# Tuning a minibinder against a Panacea domain protein

The target is the antitoxin SocA-like Panacea domain-containing protein from Actinomycetes.

Target sequence: MTVSARDVAAALRDRLPGLSTTKLHKLLYYCQGHHLAAFGEPLFSESIVAWDLGPVVSALWGEEKYAVQIPDATLLPKELDEAELNTVGYVISRYGTLSAGDLVRLTHSEVPWKAADNIRQVTGEKRAKIELDWIKKYFEDKEAQDDTEERPHLDEAKLAQWLAGAEARRDRSRQRDSREEIRARLTSGG

Starting minibinder: MDERKLKILKMVLKSIAYDIKKEKGVKNIKEALKKLKDKGNSFILVLEAEPNIEEAEEAVKNEK

Modelled complex:
């Protein structure tokens, strides 16, 4: 996959005006985790580290701290694909109304941050990497637990059938609208 | 069936469920979809146009 954490951050900021840096990085962490759980692949390749205020995408933090001094022409963020946009939307729906402080506390209670924090305590370093495999495992387990506890009864075969029908009907509607548009042009010339 | 599109649909339906949970006055999927348009969710247009959207609701019942 090809988008950067910067691209995802741009999508989050577009949808949440006034988004604080602390909250942005927590939402980026949740985007990565839920994307891994839902699609089996990382949303972005940048590493996430644990520090006092929870997970942070360190490369993006550093980039934004100094990037104003390097006006590269690649200032426009890459557009996210359908799966990536839905991950952003899902995270906003699930977490977007929580405060930065709430998100810090939430991440502090979760295994990936706690494991990296323990490494920080042992090493004395200010930050420790949160391994991608820890994030993936945690969020896969979280998705499975959420399905049990919040349990919508998901009939995947029925959803697949519904989706196929909806796409087919949508394609026919676009074809019909195109024919009506052509007809309107032809008749309006009179 | 496209497995990736099914995963996206599942994600969209969960997003809708969270928005319904948070938003007083949102009573059904159609109202939730209107609120979700600004989030850039690409399946919104497909779901709004679908005349049998209530069948998708059956796939997510027991949400609460």
């Amino acid at each position: 996959m090809t988008v950067s954490a910067r691209d995802v951050a741009a999508a989050l900021r577009d949808r949440l005006p006034g988004l604080s840096t602390t909250k942005l990085h927590k939402l980026l962490y949740y985007c990565q985790g839920h994307h891994l759980a839902a699609f089996g692949e990382p949303l972005f390749s940048e590493s996430i580290v644990a520090w006092d205020l929870g997970p942070v995408v360190s490369a993006l933090w550093g980039e934004e701290k100094y990037a104003v001094q390097i006006p590269d022409a690649t200032l426009l963020p890459k557009e996210l694909d359908e799966a990536e946009l839905n991950t952003v939307g899902y995270v906003i729906s699930r977490y977007g109304t929580l405060s930065a402080g709430d998100l810090v506390r939430l991440t502090h209670s979760e295994v990936p941050w706690k494991a990296a924090d323990n490494i920080r305590q042992v090493t004395g370093e200010k930050r420790a990497k949160i391994e991608l495999d820890w994030i993936k495992k945690y969020f896969e387990d979280k998705e499975a637990q959420d399905d049990t506890e919040e349990r919508p009864h998901l009939d995947e075969a029925k959803l697949a059938q519904w989706l196929a029908g909806a796409e087919a009907r949508r394609d026919r509607s676009r074809q019909r609208d195109s024919r009506e548009e052509i007809r309107a042009r032809l008749t309006s010339g009179g | 069936m496209d497995e990736r599109k099914l995963k996206i649909l599942k994600m969209v339906l969960k997003s809708i469920a969270y928005d319904i949970k948070k938003e007083k006055g949102v009573k059904n999927i159609k109202e939730a979809l209107k609120k979700l348009k600004d989030k850039g969710n690409s399946f919104i247009l497909v779901l709004e146009a679908e005349p049998n959207i209530e069948e998708a609701e059956e796939a997510v019942k027991n949400e609460k």

Every structure and binding effect described here is computed, and none has been measured.

## The binder's middle helices, loops and helix 4

Is D38K+S42R a good idea or a bad idea for binding? Neither, really: predicted binding holds steady, so the starting design stays. Binder position 38, in helix 2, makes no lasting contact with either charge. In the nearby loop, Ser42 only grazes the target's Asn86. The longer arginine also reaches target Arg15, Leu85 and Thr187, but just as faintly.

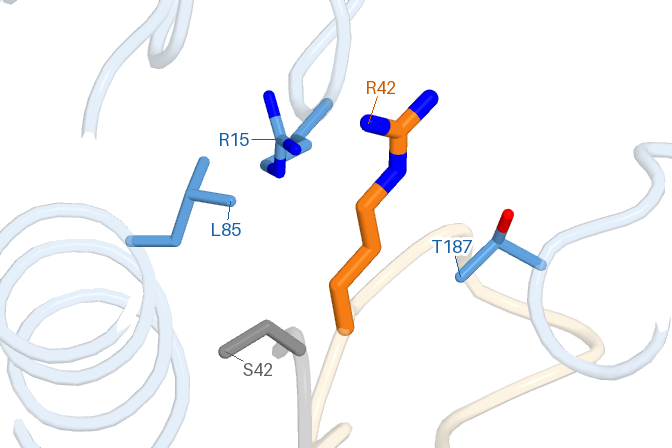
S42R with target Arg15, Leu85 and Thr187 in blue, the old side chain overlaid in gray and the new one in orange. In every panel, a dashed line is a polar contact in that particular model; the text counts only contacts that most of the models share.

Where does E58K belong: stronger binder, weaker binder or no change? No change is predicted, and it is set aside. Glu58, in binder helix 4, brushes the target's Lys158, while lysine finds no steady partner. That pairing seems too loose for a charge reversal to matter.

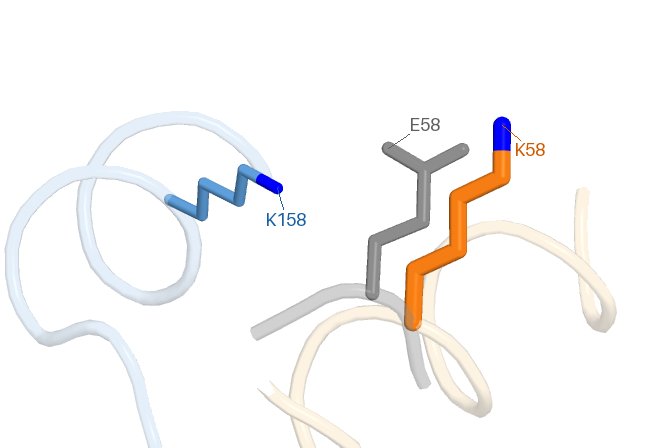
E58K beside the target's Lys158.

Does F43H make the binder less effective? No, it is modelled as about equally effective, and Phe43 stays. Histidine at this helix 3 position rests against target Asn86 and Gly89, where phenylalanine has no stable contact. An added contact does not automatically make a better design.

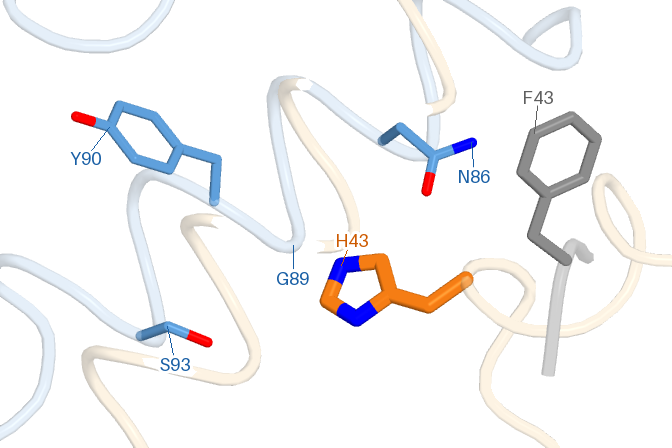
F43H with target Asn86, Gly89, Tyr90 and Ser93.

Does the F43L+E50F mutant lose or gain affinity? It gains predicted affinity and becomes the best design so far. Binder position 43 has no steady contact before or after. In the loop following helix 3, Glu50 only skims target Ala166 and Arg169, whereas Phe50 lies against target Trp162.

The binder's Ala59 also meets that tryptophan, while its Leu9, Asn52 and Glu55 let go of it. Pairing two aromatic side chains plausibly buries more nonpolar surface, though this mutant cannot separate its two changes.

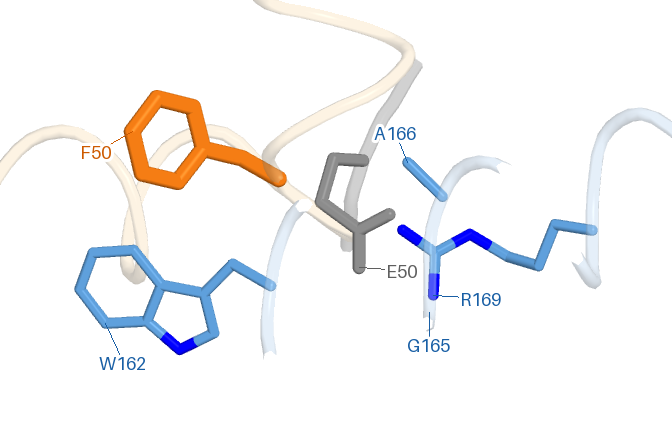
E50F with target Trp162, Gly165, Ala166 and Arg169.

## Along binder helices 1 and 2

How about K39S+N62L, good idea or bad? Bad: computed binding drops, and the pair is discarded. Lys39, in binder helix 2, sits against target Ile92 and hydrogen-bonds to Ser93 and, through its backbone, to Arg15. Serine trades all this for a glancing touch on target Leu85. Binder position 62, in helix 4, has no steady contact either way, so losing the long lysine is the likelier cause.

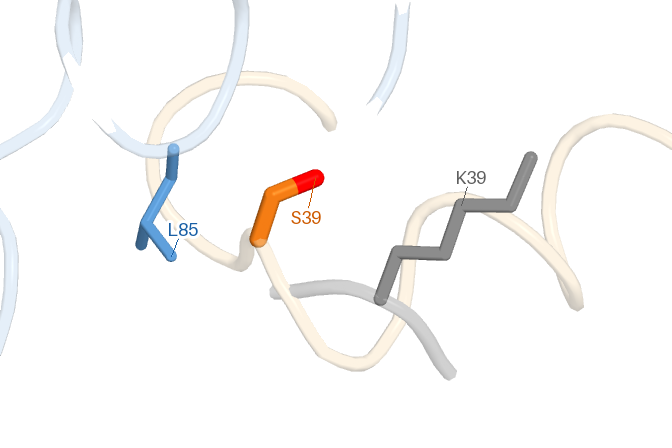
K39S near the target's Leu85.

Stronger, weaker or unchanged: which describes K10Y+G40Q? Weaker, by prediction, so neither change is kept. In binder helix 1, Lys10 lays its hydrocarbon stem on target Leu154 and Leu159 and forms a salt bridge with Glu156. Tyrosine keeps the leucine contacts but cannot pair charges, which may explain the loss. The loop change could contribute too, since Gln40 lacks glycine's backbone freedom and loses its faint contact with target Arg15.

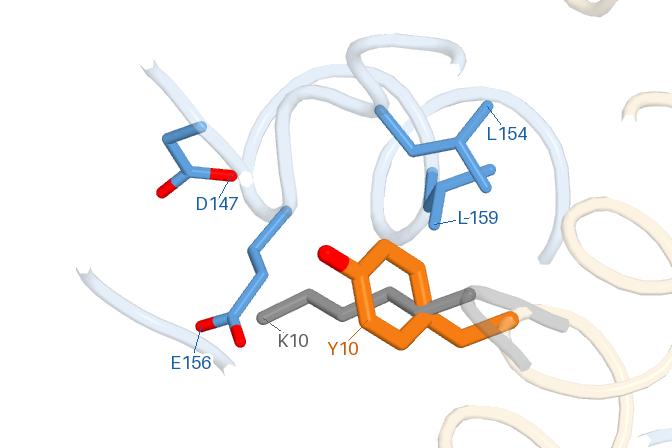
K10Y with target Asp147, Leu154, Glu156 and Leu159.

## The loop facing the target's Trp162

Does F50N leave the binder less effective? Probably yes, though the prediction is uncertain, and Phe50 stays. The small, polar asparagine only grazes target Trp162 and Arg169, and the binder's Ala59 loses its hold on the tryptophan too. This suggests that the patch prefers a large nonpolar partner.

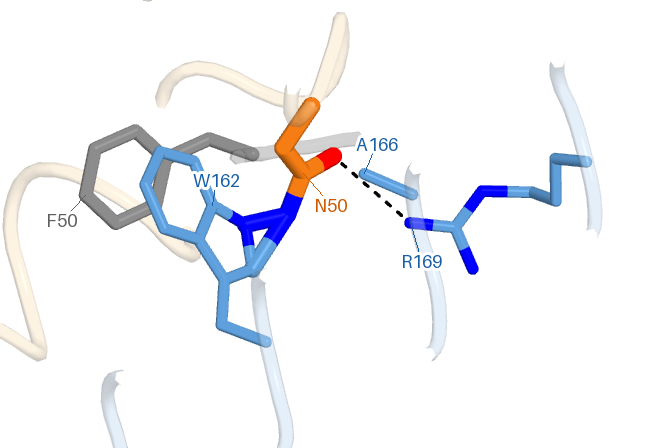
F50N with target Trp162, Ala166 and Arg169.

Does F50P gain or lose affinity against the best design so far? It loses modelled affinity and is dropped. Proline gives up target Trp162 for a slight touch on Ala166, and the binder shifts on the target. Being nonpolar is apparently not enough here: proline lacks phenylalanine's reach and flat ring, and it also constrains the loop.

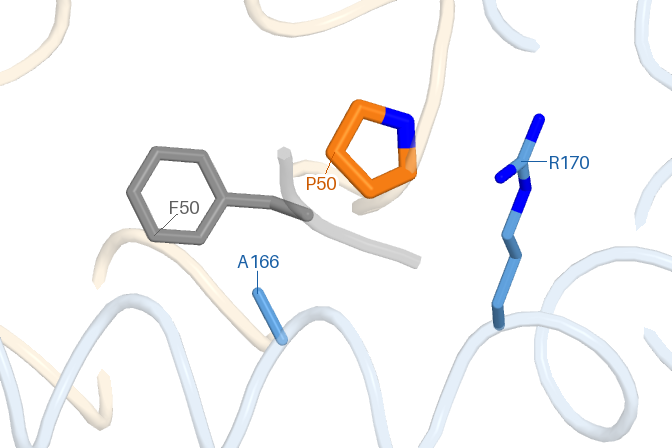
F50P with target Ala166 and Arg170, the old binder overlaid on the new pose.

## The binder's two end helices

Is I8K+K39S a good move or a bad one? A bad one, as predicted binding falls, and it is not carried forward. Ile8, in binder helix 1, contacts target Phe39, Glu82, Ala83 and Asn86. Lysine loses the asparagine but adds a salt bridge to Glu82. Meanwhile, the binder's Ser39 again forfeits the contacts of Lys39. Both mutants containing K39S fare worse, which casts suspicion on it without isolating it.

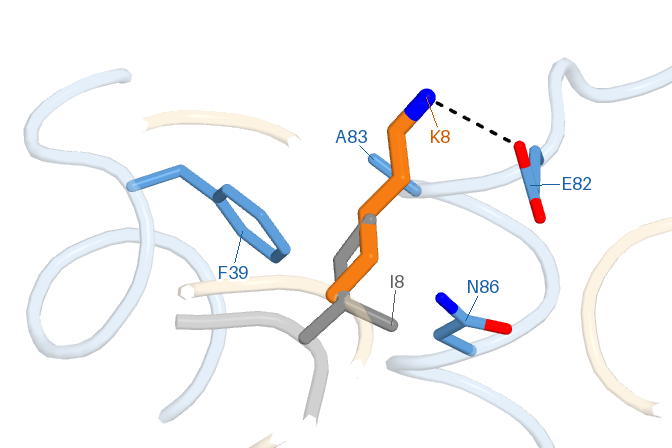
I8K with target Phe39, Glu82, Ala83 and Asn86.

Which bin takes E63I: stronger, weaker or no change? Stronger, the prediction says, making this the best design so far. Glu63, at the end of binder helix 4, has no steady partner, while isoleucine settles against target Pro152 and Leu154. A branched hydrocarbon probably suits this nonpolar stretch of loop better than a charge does. Contacts also rearrange elsewhere, including a new salt bridge from binder Lys5 to target Glu82.

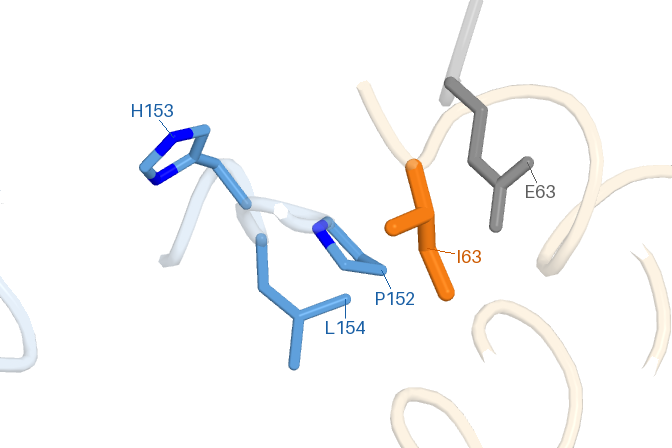
E63I with target Pro152, His153 and Leu154.

Does R4M+K5L make the binder less effective? Yes, far less in the model, so both original residues stay. At the start of binder helix 1, Arg4 forms a salt bridge with target Glu41, and Lys5 with target Glu82. Met4 still touches target Phe39 and Leu5 finds target Arg170, but both bridges disappear. These acidic target residues seem to want positive partners, although the cost of each change is unknown.

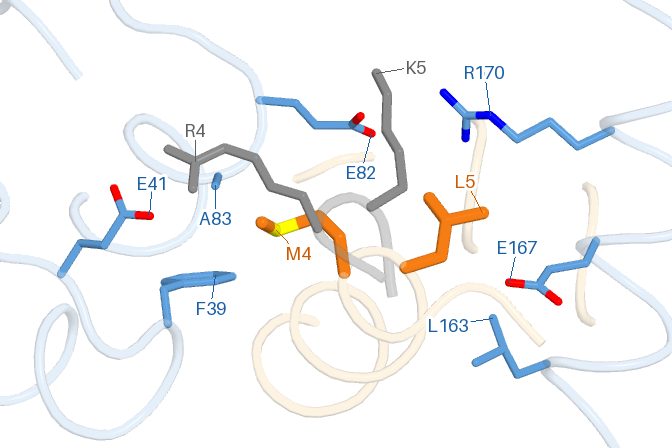
R4M+K5L with target Phe39, Glu41, Glu82, Ala83, Leu163, Glu167 and Arg170.

## Around the target's Asn86 and Tyr90

Is affinity gained or lost with N41Y? It is predicted to be lost, and the change is rejected. The binder's loop residue Asn41 hydrogen-bonds to both the backbone and the side chain of target Asn86. Tyrosine instead leans on target Asn86, Gly89 and Tyr90, bonding to the backbone of Tyr90. The extra bulk appears to be a poor exchange for a compact polar fit.

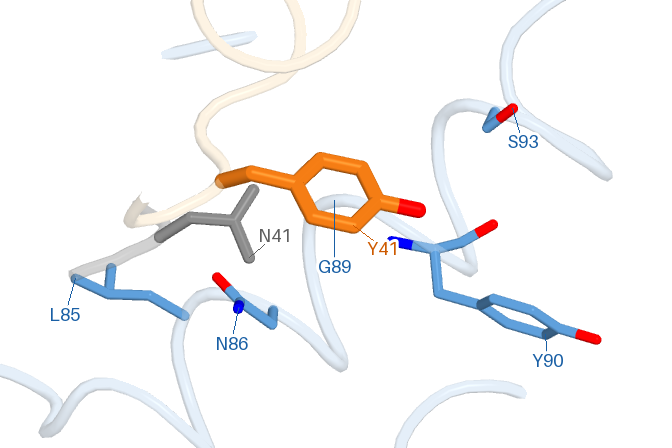
N41Y with target Leu85, Asn86, Gly89, Tyr90 and Ser93.

And M11H+A49Y, good idea or bad? Bad: expected binding drops sharply, and the mutant is abandoned. Met11, in binder helix 1, nestles among target Ala38, Phe39, Thr87 and Tyr90, while the stiffer, more polar histidine keeps only Ala38 and Tyr90. In binder helix 3, Tyr49 reaches target Leu163 but loses the backbone hydrogen bond that Ala49 makes to target Arg170. Either change, or both, could be responsible.

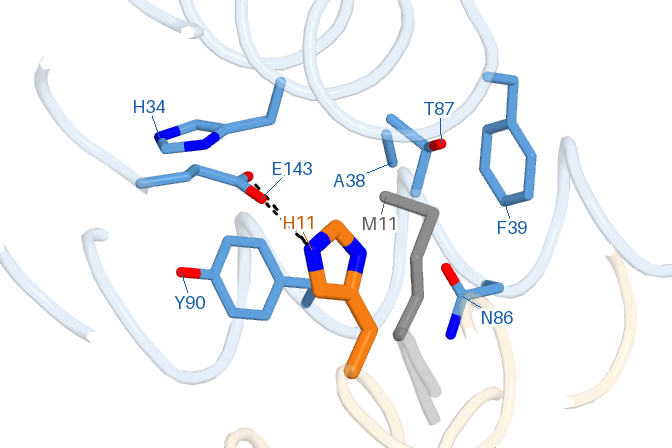
M11H with target His34, Ala38, Phe39, Asn86, Thr87, Tyr90 and Glu143.

## Binder helix 1 and the C-terminus

Does I8E+K64I count as stronger, weaker or unchanged? It is a stronger binder by prediction, and becomes the best design so far. The direct contacts do not explain why. Binder Glu8 keeps target Phe39 and Ala83 but sits near the like-charged Glu82. At the binder's tip, Ile64 loses the backbone hydrogen bond of Lys64 to target His153 and only brushes His153 and Leu154. Indirect effects may help, as binder Val12 and Leu13 now reach target Asn86 and Leu154, respectively.

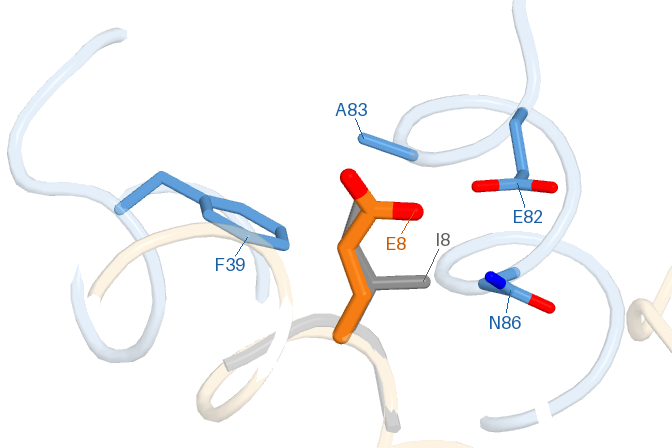
I8E with target Phe39, Glu82, Ala83 and Asn86.

Is the binder less effective with N62H? No, computed binding is about the same, and Asn62 remains. This helix 4 position now rests on target Trp162 with either side chain, so the histidine ring seems to add little.

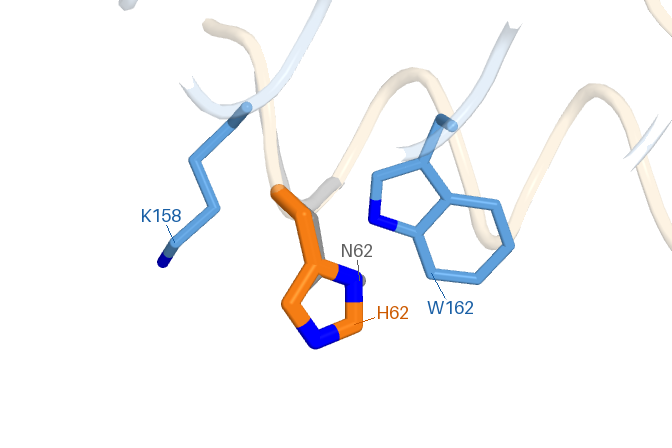
N62H with target Lys158 and Trp162.

## The whole interface

The best design overall carries I8E+F43L+E50F+E63I+K64I. It is predicted to bind far better than the start, with a confidently modelled interface.

Final sequence: MDERKLKELKMVLKSIAYDIKKEKGVKNIKEALKKLKDKGNSLILVLEAFPNIEEAEEAVKNII

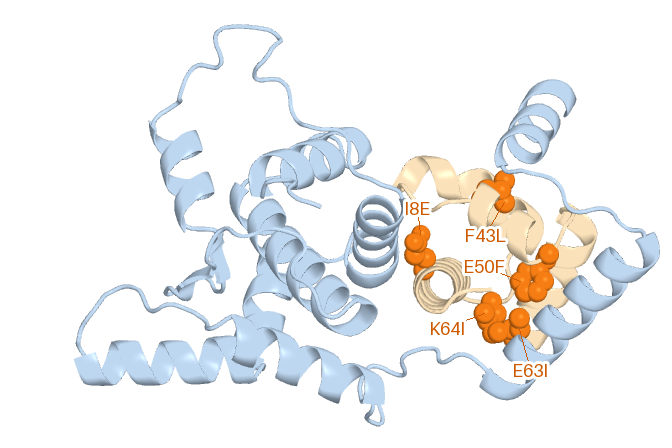
The final complex, with the target in pale blue, the binder in pale orange and the side chains that differ from the start as orange spheres.

So what does this target want? Along binder helix 1, the predictions favor positive side chains at positions 4, 5 and 10, facing target Glu41, Glu82 and Glu156, and a flexible, nonpolar Met11 between target Phe39 and Tyr90. They also favor the binder's long Lys39 against target Ile92. All of these preferences are inferred from paired changes.

Single changes give more direct support for three binder positions. The predictions favor a compact hydrogen-bonding residue at 41 for target Asn86, an aromatic ring at 50 for target Trp162, and a branched nonpolar side chain at 63 beside target Leu154.

They argue against trading salt bridges or snug hydrogen bonds for bulk, and against proline, or probably a small polar residue, at binder position 50. New charges where the binder scarcely meets the target bring no predicted benefit.